Mutating an antibody against a Pseudomonas phage tail assembly chaperone-like protein

The target is a Pseudomonas protein containing a phage tail assembly chaperone-like domain, and the sequence used may cover just one domain. The binder is an antibody Fv.

Target sequence: MKPIFVPAELHSLIKWQVIRSARDRDLSASDYAAMPDYPMLDKNKAAFMAYRQGLRDIPDQGSDPDAVVWPPKPDFLK

Starting design: VH: EVQLVESGGGLVQPGGSLRLSCAASGFTFDDNWMSWVRQAPGKGLEWVANISDSGSSTYYLDSLKGRFTISRDNAKNSLYLQMNSLRAEDTAVYYCARLDLELDIAFDPWGQGTLVTVSS VL: DIQMTQSPSSLSASVGDRVTITCRASQGISDNLAWYQQKPGKAPKLLLYAVSSLASGVPSRFSGSGSGTDFTLTISSLQPEDFATYYCQQSRRVPWTFGQGTKVEIK

Computed backbone of the complex, before any changes:
Amino acid sequence: MKPIFVPAELHSLIKWQVIRSARDRDLSASDYAAMPDYPMLDKNKAAFMAYRQGLRDIPDQGSDPDAVVWPPKPDFLK
Amino acid sequence: EVQLVESGGGLVQPGGSLRLSCAASGFTFDDNWMSWVRQAPGKGLEWVANISDSGSSTYYLDSLKGRFTISRDNAKNSLYLQMNSLRAEDTAVYYCARLDLELDIAFDPWGQGTLVTVSS
Amino acid sequence: DIQMTQSPSSLSASVGDRVTITCRASQGISDNLAWYQQKPGKAPKLLLYAVSSLASGVPSRFSGSGSGTDFTLTISSLQPEDFATYYCQQSRRVPWTFGQGTKVEIK
Repeated sequence: MKPIFVPAELHSLIKWQVIRSARDRDLSASDYAAMPDYPMLDKNKAAFMAYRQGLRDIPDQGSDPDAVVWPPKPDFLK
Repeated sequence: EVQLVESGGGLVQPGGSLRLSCAASGFTFDDNWMSWVRQAPGKGLEWVANISDSGSSTYYLDSLKGRFTISRDNAKNSLYLQMNSLRAEDTAVYYCARLDLELDIAFDPWGQGTLVTVSS
Repeated sequence: DIQMTQSPSSLSASVGDRVTITCRASQGISDNLAWYQQKPGKAPKLLLYAVSSLASGVPSRFSGSGSGTDFTLTISSLQPEDFATYYCQQSRRVPWTFGQGTKVEIK
């Protein structure tokens, strides 16, 4: 019977695939507010841009998927 | 109670000017985009202009650009529409409306309107 | 620009009737669709937002459905206070546009 191994680097790759999918879902869920004609409050624009940039930057935080810090969703988003 | 009260309508000759005001109360005015919507007698509703909460962004129906200016004074809880070079087709009831993002971009509430008549 | 077309332009109905008004957008507007009621000499009043969500104080006989380009307002049992003109409105793209209105009259 052939042994089956799950290497540590394969486990990490699967975790990163899950992380990228969750990040992309959060970007898609907030795309409505990024549309050109969306009337976002001026006072919320900076927090929105920081949130979206934080999502885009998740893969750049480092190599350990368990150490990822998720940007908090602003309370004015759906 | 949330209220929007328009004023400044009246009779004006073609080519004339008029300034509409809208007094807001019962909500935090500077937390909201505001809008003007008009209705010609016996006709449907037509969006005129939007202004952002700080006043830094303004949007107009293309045919009105250069003639109409939306502005706001957040210290006075007031919205304005400056109308220049008025034409007969600008005859309408002008409504002030709050643009509500909690309602997925819907107008709520509306004022009762002020009538602008452009006639010789 | 996104054109909003309502059907019918007018209708006559009796109290208790089921009334259906349609609204068609010239382009997809997702769920950025609101309905307003307007009585003569009065300002419009928000009825429904996001296609199907009732505004505060609106009776449950009003309902909305549809997606994309084709939308419907339904009054399940018409009441005397429902005789008015109804407008749909899209908020997807500037200029924000309204349908031409549907006048609901007593038969």

The site is a loop from Met35 to Leu41, the helical residues Asp42, Lys43 and Lys45 that follow it, and the terminal Lys78. Binder residues carry H: for the heavy chain or L: for the light chain, numbered sequentially along each, while target residues have no prefix. All structures and binding effects here are computed predictions, with no experimental measurement behind them. Each step makes one mutation in the baseline, the best design so far.

Step 1. H:Trp33 in CDR-H1 lies against Pro39, Met40 and Leu41 and hydrogen-bonds to the backbone of Pro39 and Met40. What does H:W33F do to complex formation?

Result: Complex formation is predicted to be strongly disfavoured, and the variant cannot be placed reliably on the target. Phenylalanine is smaller and lacks the indole NH, so the loss of both fit and hydrogen bonding may contribute.

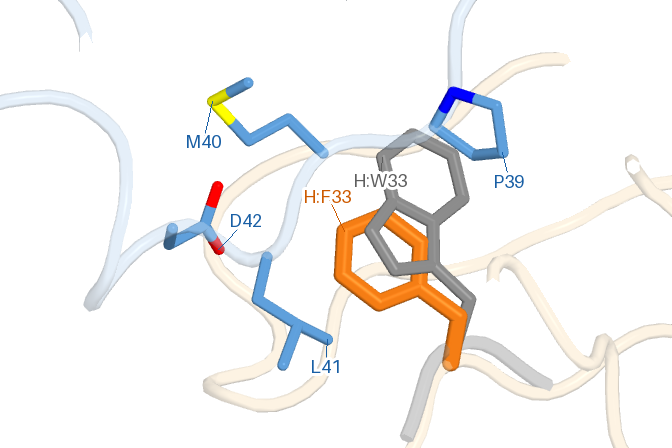
H:W33F is overlaid on the baseline pose near Pro39, Met40, Leu41 and Asp42, with the old side chain gray, the new one orange and target residues blue. Only one of the repeated predictions is pictured each time, with dashes for its possible hydrogen bonds; the text counts only contacts that most of the models share.

Step 2. H:Leu101 in CDR-H3 rests on Pro39 and Leu41. Is H:L101I at least as good as the baseline?

Result: Yes, it roughly matches it in predicted binding. Isoleucine keeps these contacts and also reaches Met40, so differently branched hydrophobic side chains seem to fit. With no clear gain, leucine stays.

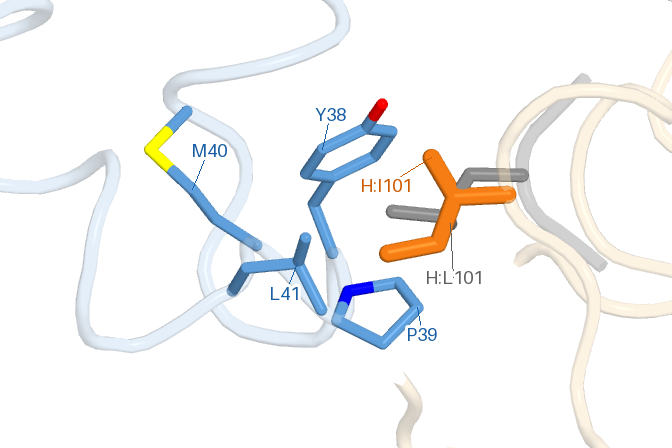
H:L101I is shown with Tyr38, Pro39, Met40 and Leu41.

Step 3. H:Ser54 in CDR-H2 sits against Asp42, hydrogen-bonding to it through backbone and side chain. In what direction, if any, does H:S54R move binding?

Result: Sharply downward in the prediction, with no trustworthy binding arrangement. Arginine might seem a natural partner for aspartate, but it is probably too bulky where the binder's loop runs so close to the target.

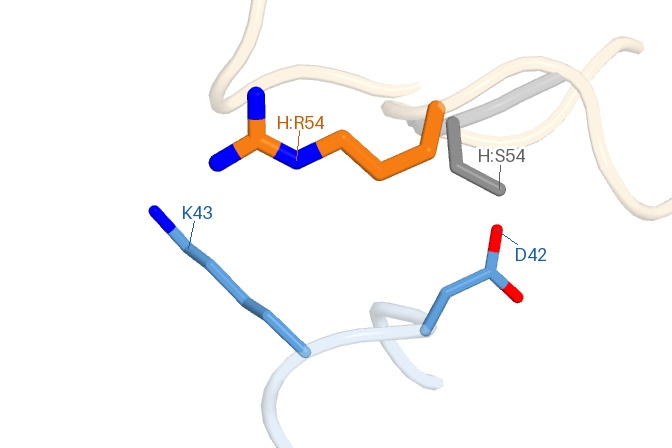
H:S54R is overlaid on the baseline pose beside Asp42 and Lys43.

Step 4. L:Asn32 in CDR-L1 has no lasting contact with the target. Following L:N32I, how does the binder compare with the baseline?

Result: It is predicted to bind better and becomes the new baseline. Isoleucine just brushes Met35. A nonpolar neighbour may suit methionine, though so light a contact does not fully explain the gain.

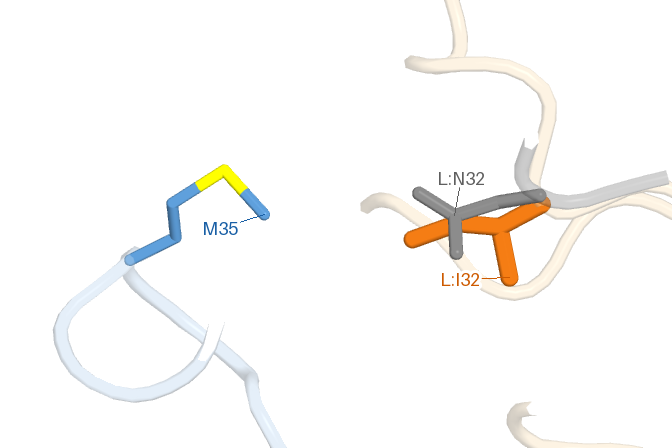
L:N32I is shown with Met35.

Step 5. H:Trp33 covers Pro39 to Leu41 and bonds to the target backbone there. Does H:W33A make the association less stable?

Result: Yes, the modelled association is less stable, and the mutation is dropped. Alanine only grazes Leu41. Both replacements suggest that the indole itself matters, although the contacts do not explain why alanine costs less than phenylalanine.

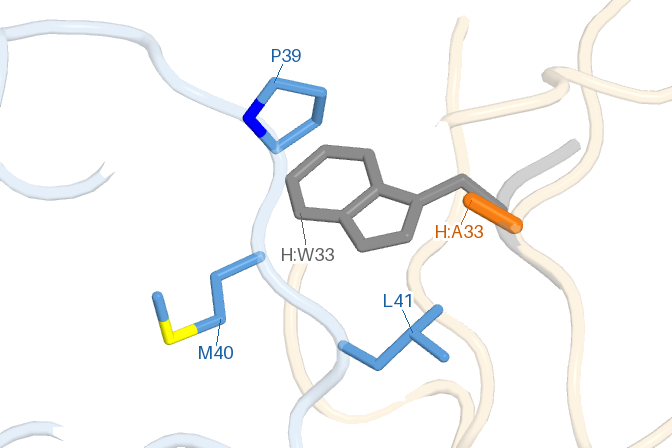
H:W33A is shown with Pro39, Met40 and Leu41.

Step 6. H:Ser52 in CDR-H2 hydrogen-bonds to Asp42. Does H:S52K leave binding better or worse than the baseline?

Result: Far worse, as predicted, and no dependable model of the complex emerges. Like arginine at H:54, lysine probably crowds the snug space around Asp42, which an opposite charge cannot make up for.

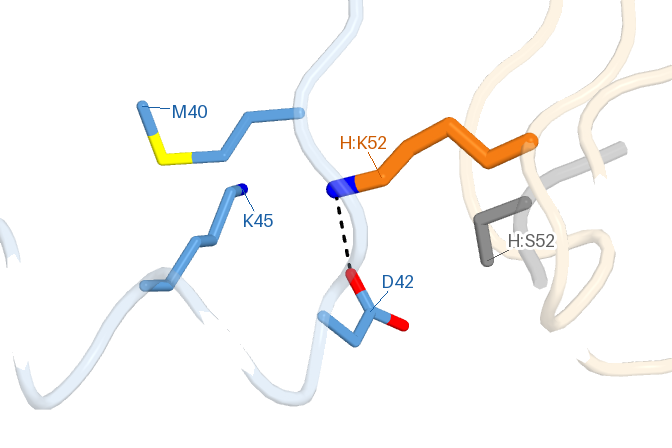
H:S52K is shown with Met40, Asp42 and Lys45.

Step 7. H:Ser54 holds Asp42 through both its hydroxyl and its backbone. How does H:S54A affect complex formation?

Result: Complex formation is predicted to be essentially unaffected, and serine stays. Alanine loses the hydroxyl bond but keeps the backbone bond and close contact, while H:Ser57 gains a hydrogen bond to Lys45. Taken with arginine, this suggests that small size matters more here than the hydroxyl.

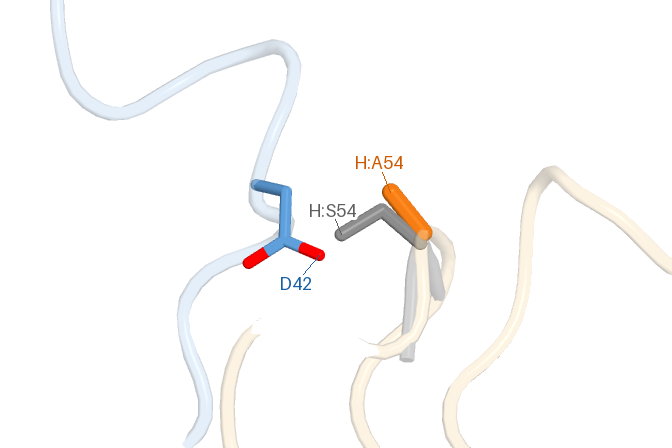
H:S54A is shown with Asp42.

Step 8. H:Asp53 in CDR-H2 presses against Leu41 and Asp42 and hydrogen-bonds to the backbone of Asp42 and Lys43, despite the nearby negative charge of Asp42. Does H:D53E at least equal the baseline?

Result: No, its predicted binding falls far short. Glutamate keeps the same contacts, and new hydrogen bonds even link H:Ser57 to Lys45 and H:Tyr59 to the Pro36 backbone. The contacts do not account for the loss, though the longer side chain may strain the fit.

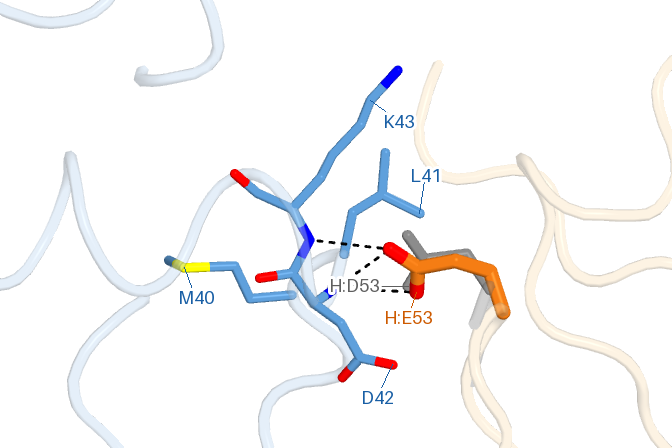
H:D53E is shown with Met40, Leu41, Asp42 and Lys43.

Step 9. L:Arg92 in CDR-L3 lies along Met35 and hydrogen-bonds to the Pro36 backbone. Which way, if at all, does L:R92A move binding?

Result: Predicted binding moves downward, so arginine stays. Alanine makes only glancing contact with Met35 and Asp37. Arginine likely contributes both a long stalk against methionine and a donor for the backbone carbonyl.

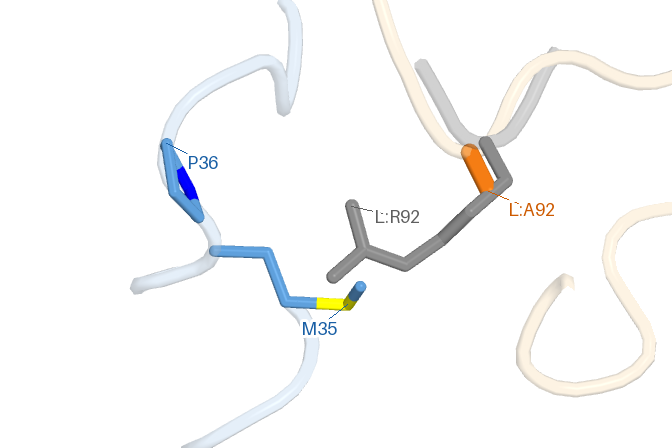
L:R92A is shown with Met35 and Pro36.

Step 10. H:Asp31 in CDR-H1 forms a salt bridge with Lys43. How does the binder compare with the baseline after H:D31I?

Result: It is expected to bind worse and is set aside. Isoleucine still contacts Lys43 but cannot pair with its charge, which suggests that the salt bridge is worth more than nonpolar contact here.

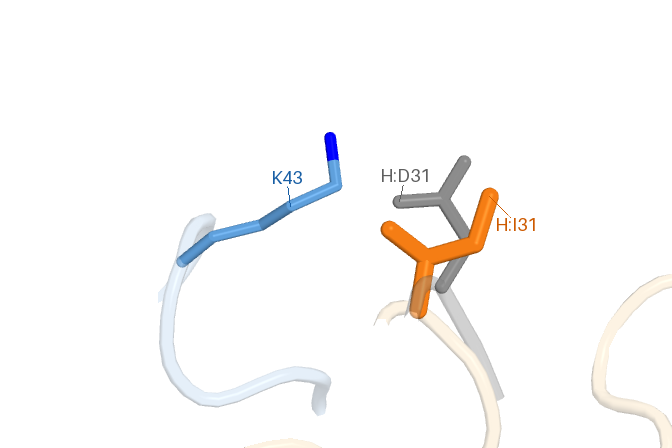
H:D31I is shown with Lys43.

Step 11. L:Val94 in CDR-L3 rests against Asp37 and hydrogen-bonds to it through the binder's backbone. Does L:V94Y make the association less stable?

Result: No, the association is predicted to become more stable, and the baseline now carries L:N32I/L:V94Y. Tyrosine keeps the same kinds of contact. Its broad ring may cover Asp37 more fully, but no new interaction accounts for the gain.

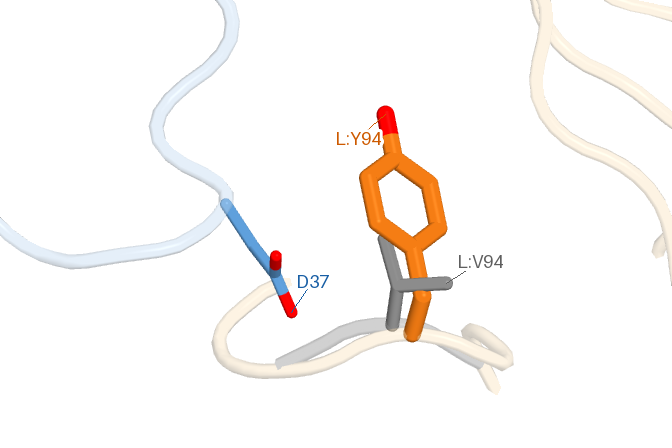
L:V94Y is shown with Asp37.

Step 12. L:Arg93 in CDR-L3 makes only faint contact with Asp37. Is binding better or worse with L:R93Y?

Result: Worse, by prediction, so arginine is kept. Tyrosine has no persistent target contact, and the neighbouring L:Tyr94 loses its backbone bond to Asp37. Arginine may help position the loop or offer a favourable charge near the aspartate.

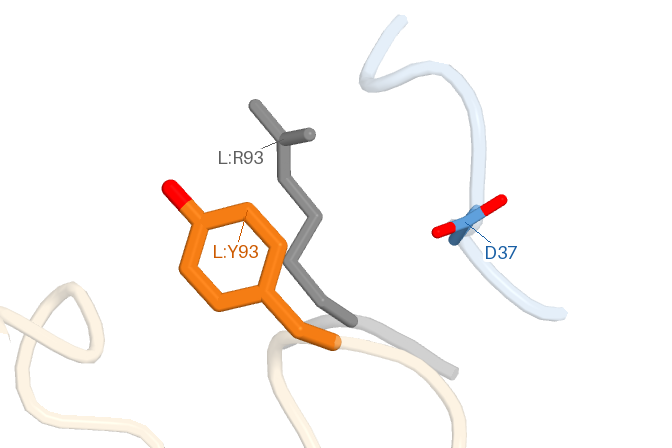
L:R93Y is shown with Asp37.

Step 13. H:Leu99 in CDR-H3 sits against Pro39. What is the effect of H:L99V on complex formation?

Result: Little or none is predicted, and the baseline stands. The shorter valine no longer reaches the target consistently. The contact seems dispensable, perhaps because H:Trp33, H:Ile105 and L:Trp96 also surround Pro39.

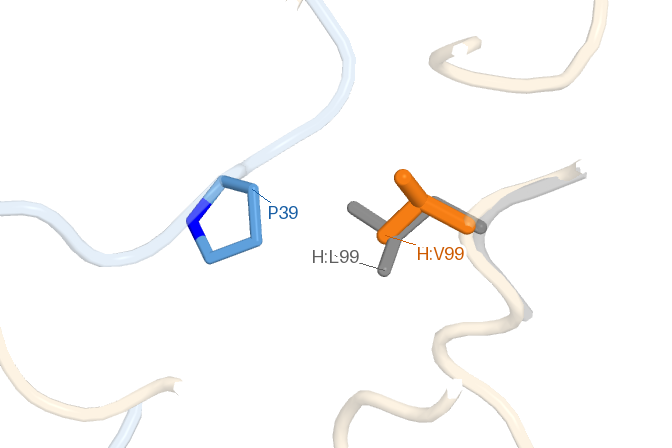
H:L99V is shown with Pro39.

Step 14. L:Ser30 in CDR-L1 skims Met35. Does L:S30G hold its own against the baseline?

Result: Yes, predicted binding is about level, though the mutation is not adopted. Glycine loses that marginal contact, which apparently contributes little.

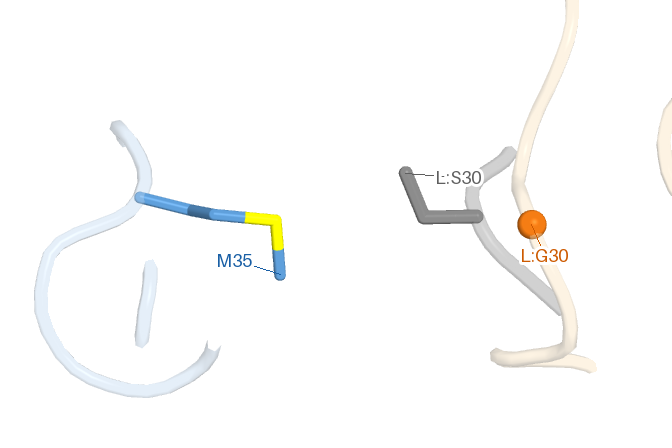
L:S30G is shown with Met35.

Step 15. H:Leu101 makes nonpolar contact with Pro39 and Leu41. Does H:L101H move binding up, down or neither?

Result: Neither, as computed binding stays put, and leucine remains. Histidine still leans on Leu41 and trades nonpolar contact with Pro39 for a hydrogen bond to its backbone, seemingly an even exchange.

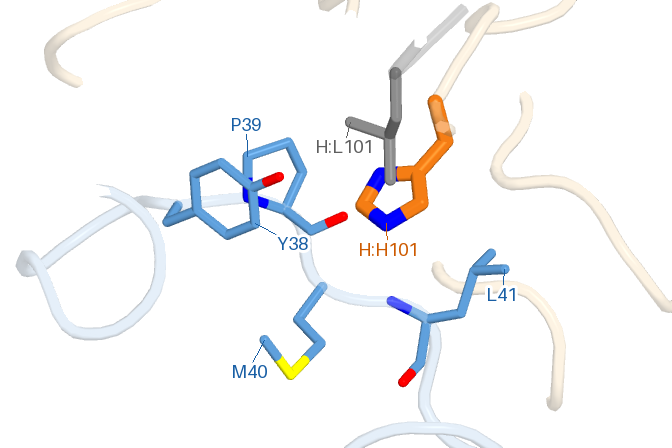
H:L101H is shown with Tyr38, Pro39, Met40 and Leu41.

Step 16. H:Asp53 bonds to the backbone of Asp42 and Lys43 while sitting near the like charge of Asp42. Following H:D53N, how does binding compare with the baseline?

Result: It is predicted to be much worse, and the variant finds no convincing position on the target. Removing the like charge might look helpful, but a carboxylate is well suited to accepting bonds from backbone NH groups. Since glutamate also fares badly, the position probably needs both the charge and the length of aspartate.

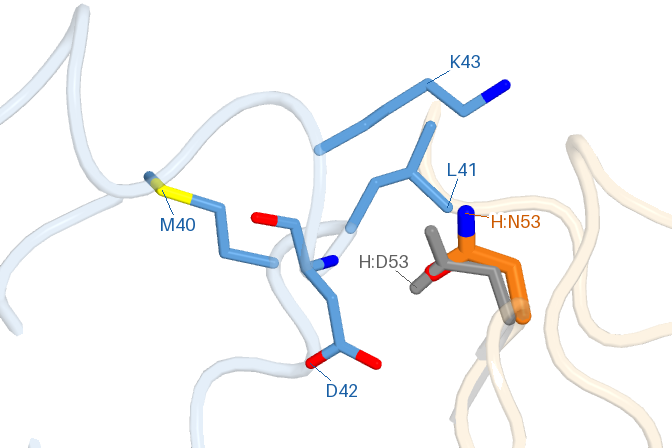
H:D53N is overlaid on the baseline pose near Met40, Leu41, Asp42 and Lys43.

Step 17. H:Leu101 lies against Pro39 and Leu41. Does H:L101Q destabilise the association?

Result: No, predicted stability is about the same, and the baseline is unchanged. Like histidine, glutamine contacts Leu41 and hydrogen-bonds to the Pro39 backbone. This spot appears to accept polar and nonpolar side chains of moderate size.

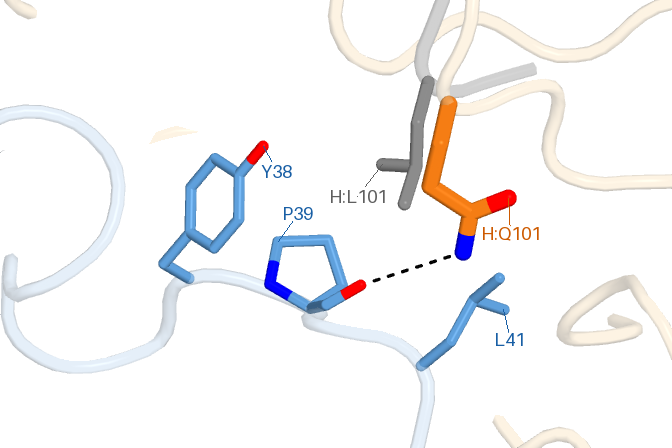
H:L101Q is shown with Tyr38, Pro39 and Leu41.

The best design overall is L:N32I/L:V94Y. It is predicted to bind far better than the starting design, with moderate confidence in the modelled interface.

Final design: VH: EVQLVESGGGLVQPGGSLRLSCAASGFTFDDNWMSWVRQAPGKGLEWVANISDSGSSTYYLDSLKGRFTISRDNAKNSLYLQMNSLRAEDTAVYYCARLDLELDIAFDPWGQGTLVTVSS VL: DIQMTQSPSSLSASVGDRVTITCRASQGISDILAWYQQKPGKAPKLLLYAVSSLASGVPSRFSGSGSGTDFTLTISSLQPEDFATYYCQQSRRYPWTFGQGTKVEIK

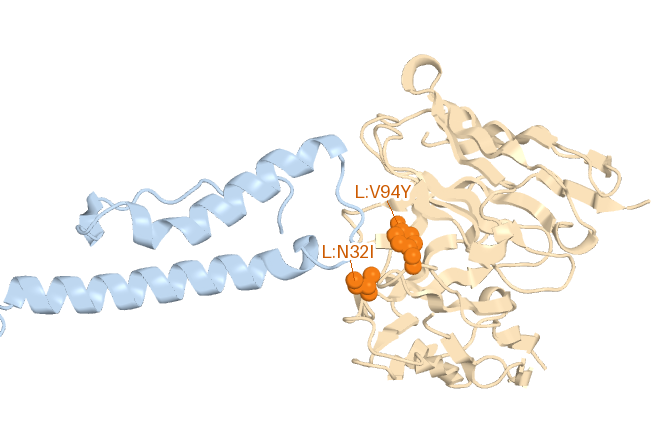
The whole final complex is shown with the target pale blue, the binder pale orange and the side chains changed by L:N32I/L:V94Y as orange spheres.

For this target, the predictions favour tryptophan at H:33 over Pro39 to Leu41, aspartate at H:53 against the backbone of Asp42 and Lys43, and an acidic H:31 paired with Lys43. Around Asp42 they favour small side chains: serine at H:52, and serine or alanine at H:54. Along Met35 to Asp37 they favour isoleucine at L:32, arginine at L:92 and L:93, and tyrosine at L:94. Positions H:99, H:101 and L:30 tolerate the changes tried. The contacts of H:Ser56 with Asp42, H:Asp104 with Lys78, H:Ile105 with Tyr38 and Pro39, and L:Trp96 with Pro39 persist but are untested.

The predictions argue most strongly against long basic side chains at H:52 or H:54 and against even conservative substitutions for H:Trp33 or H:Asp53.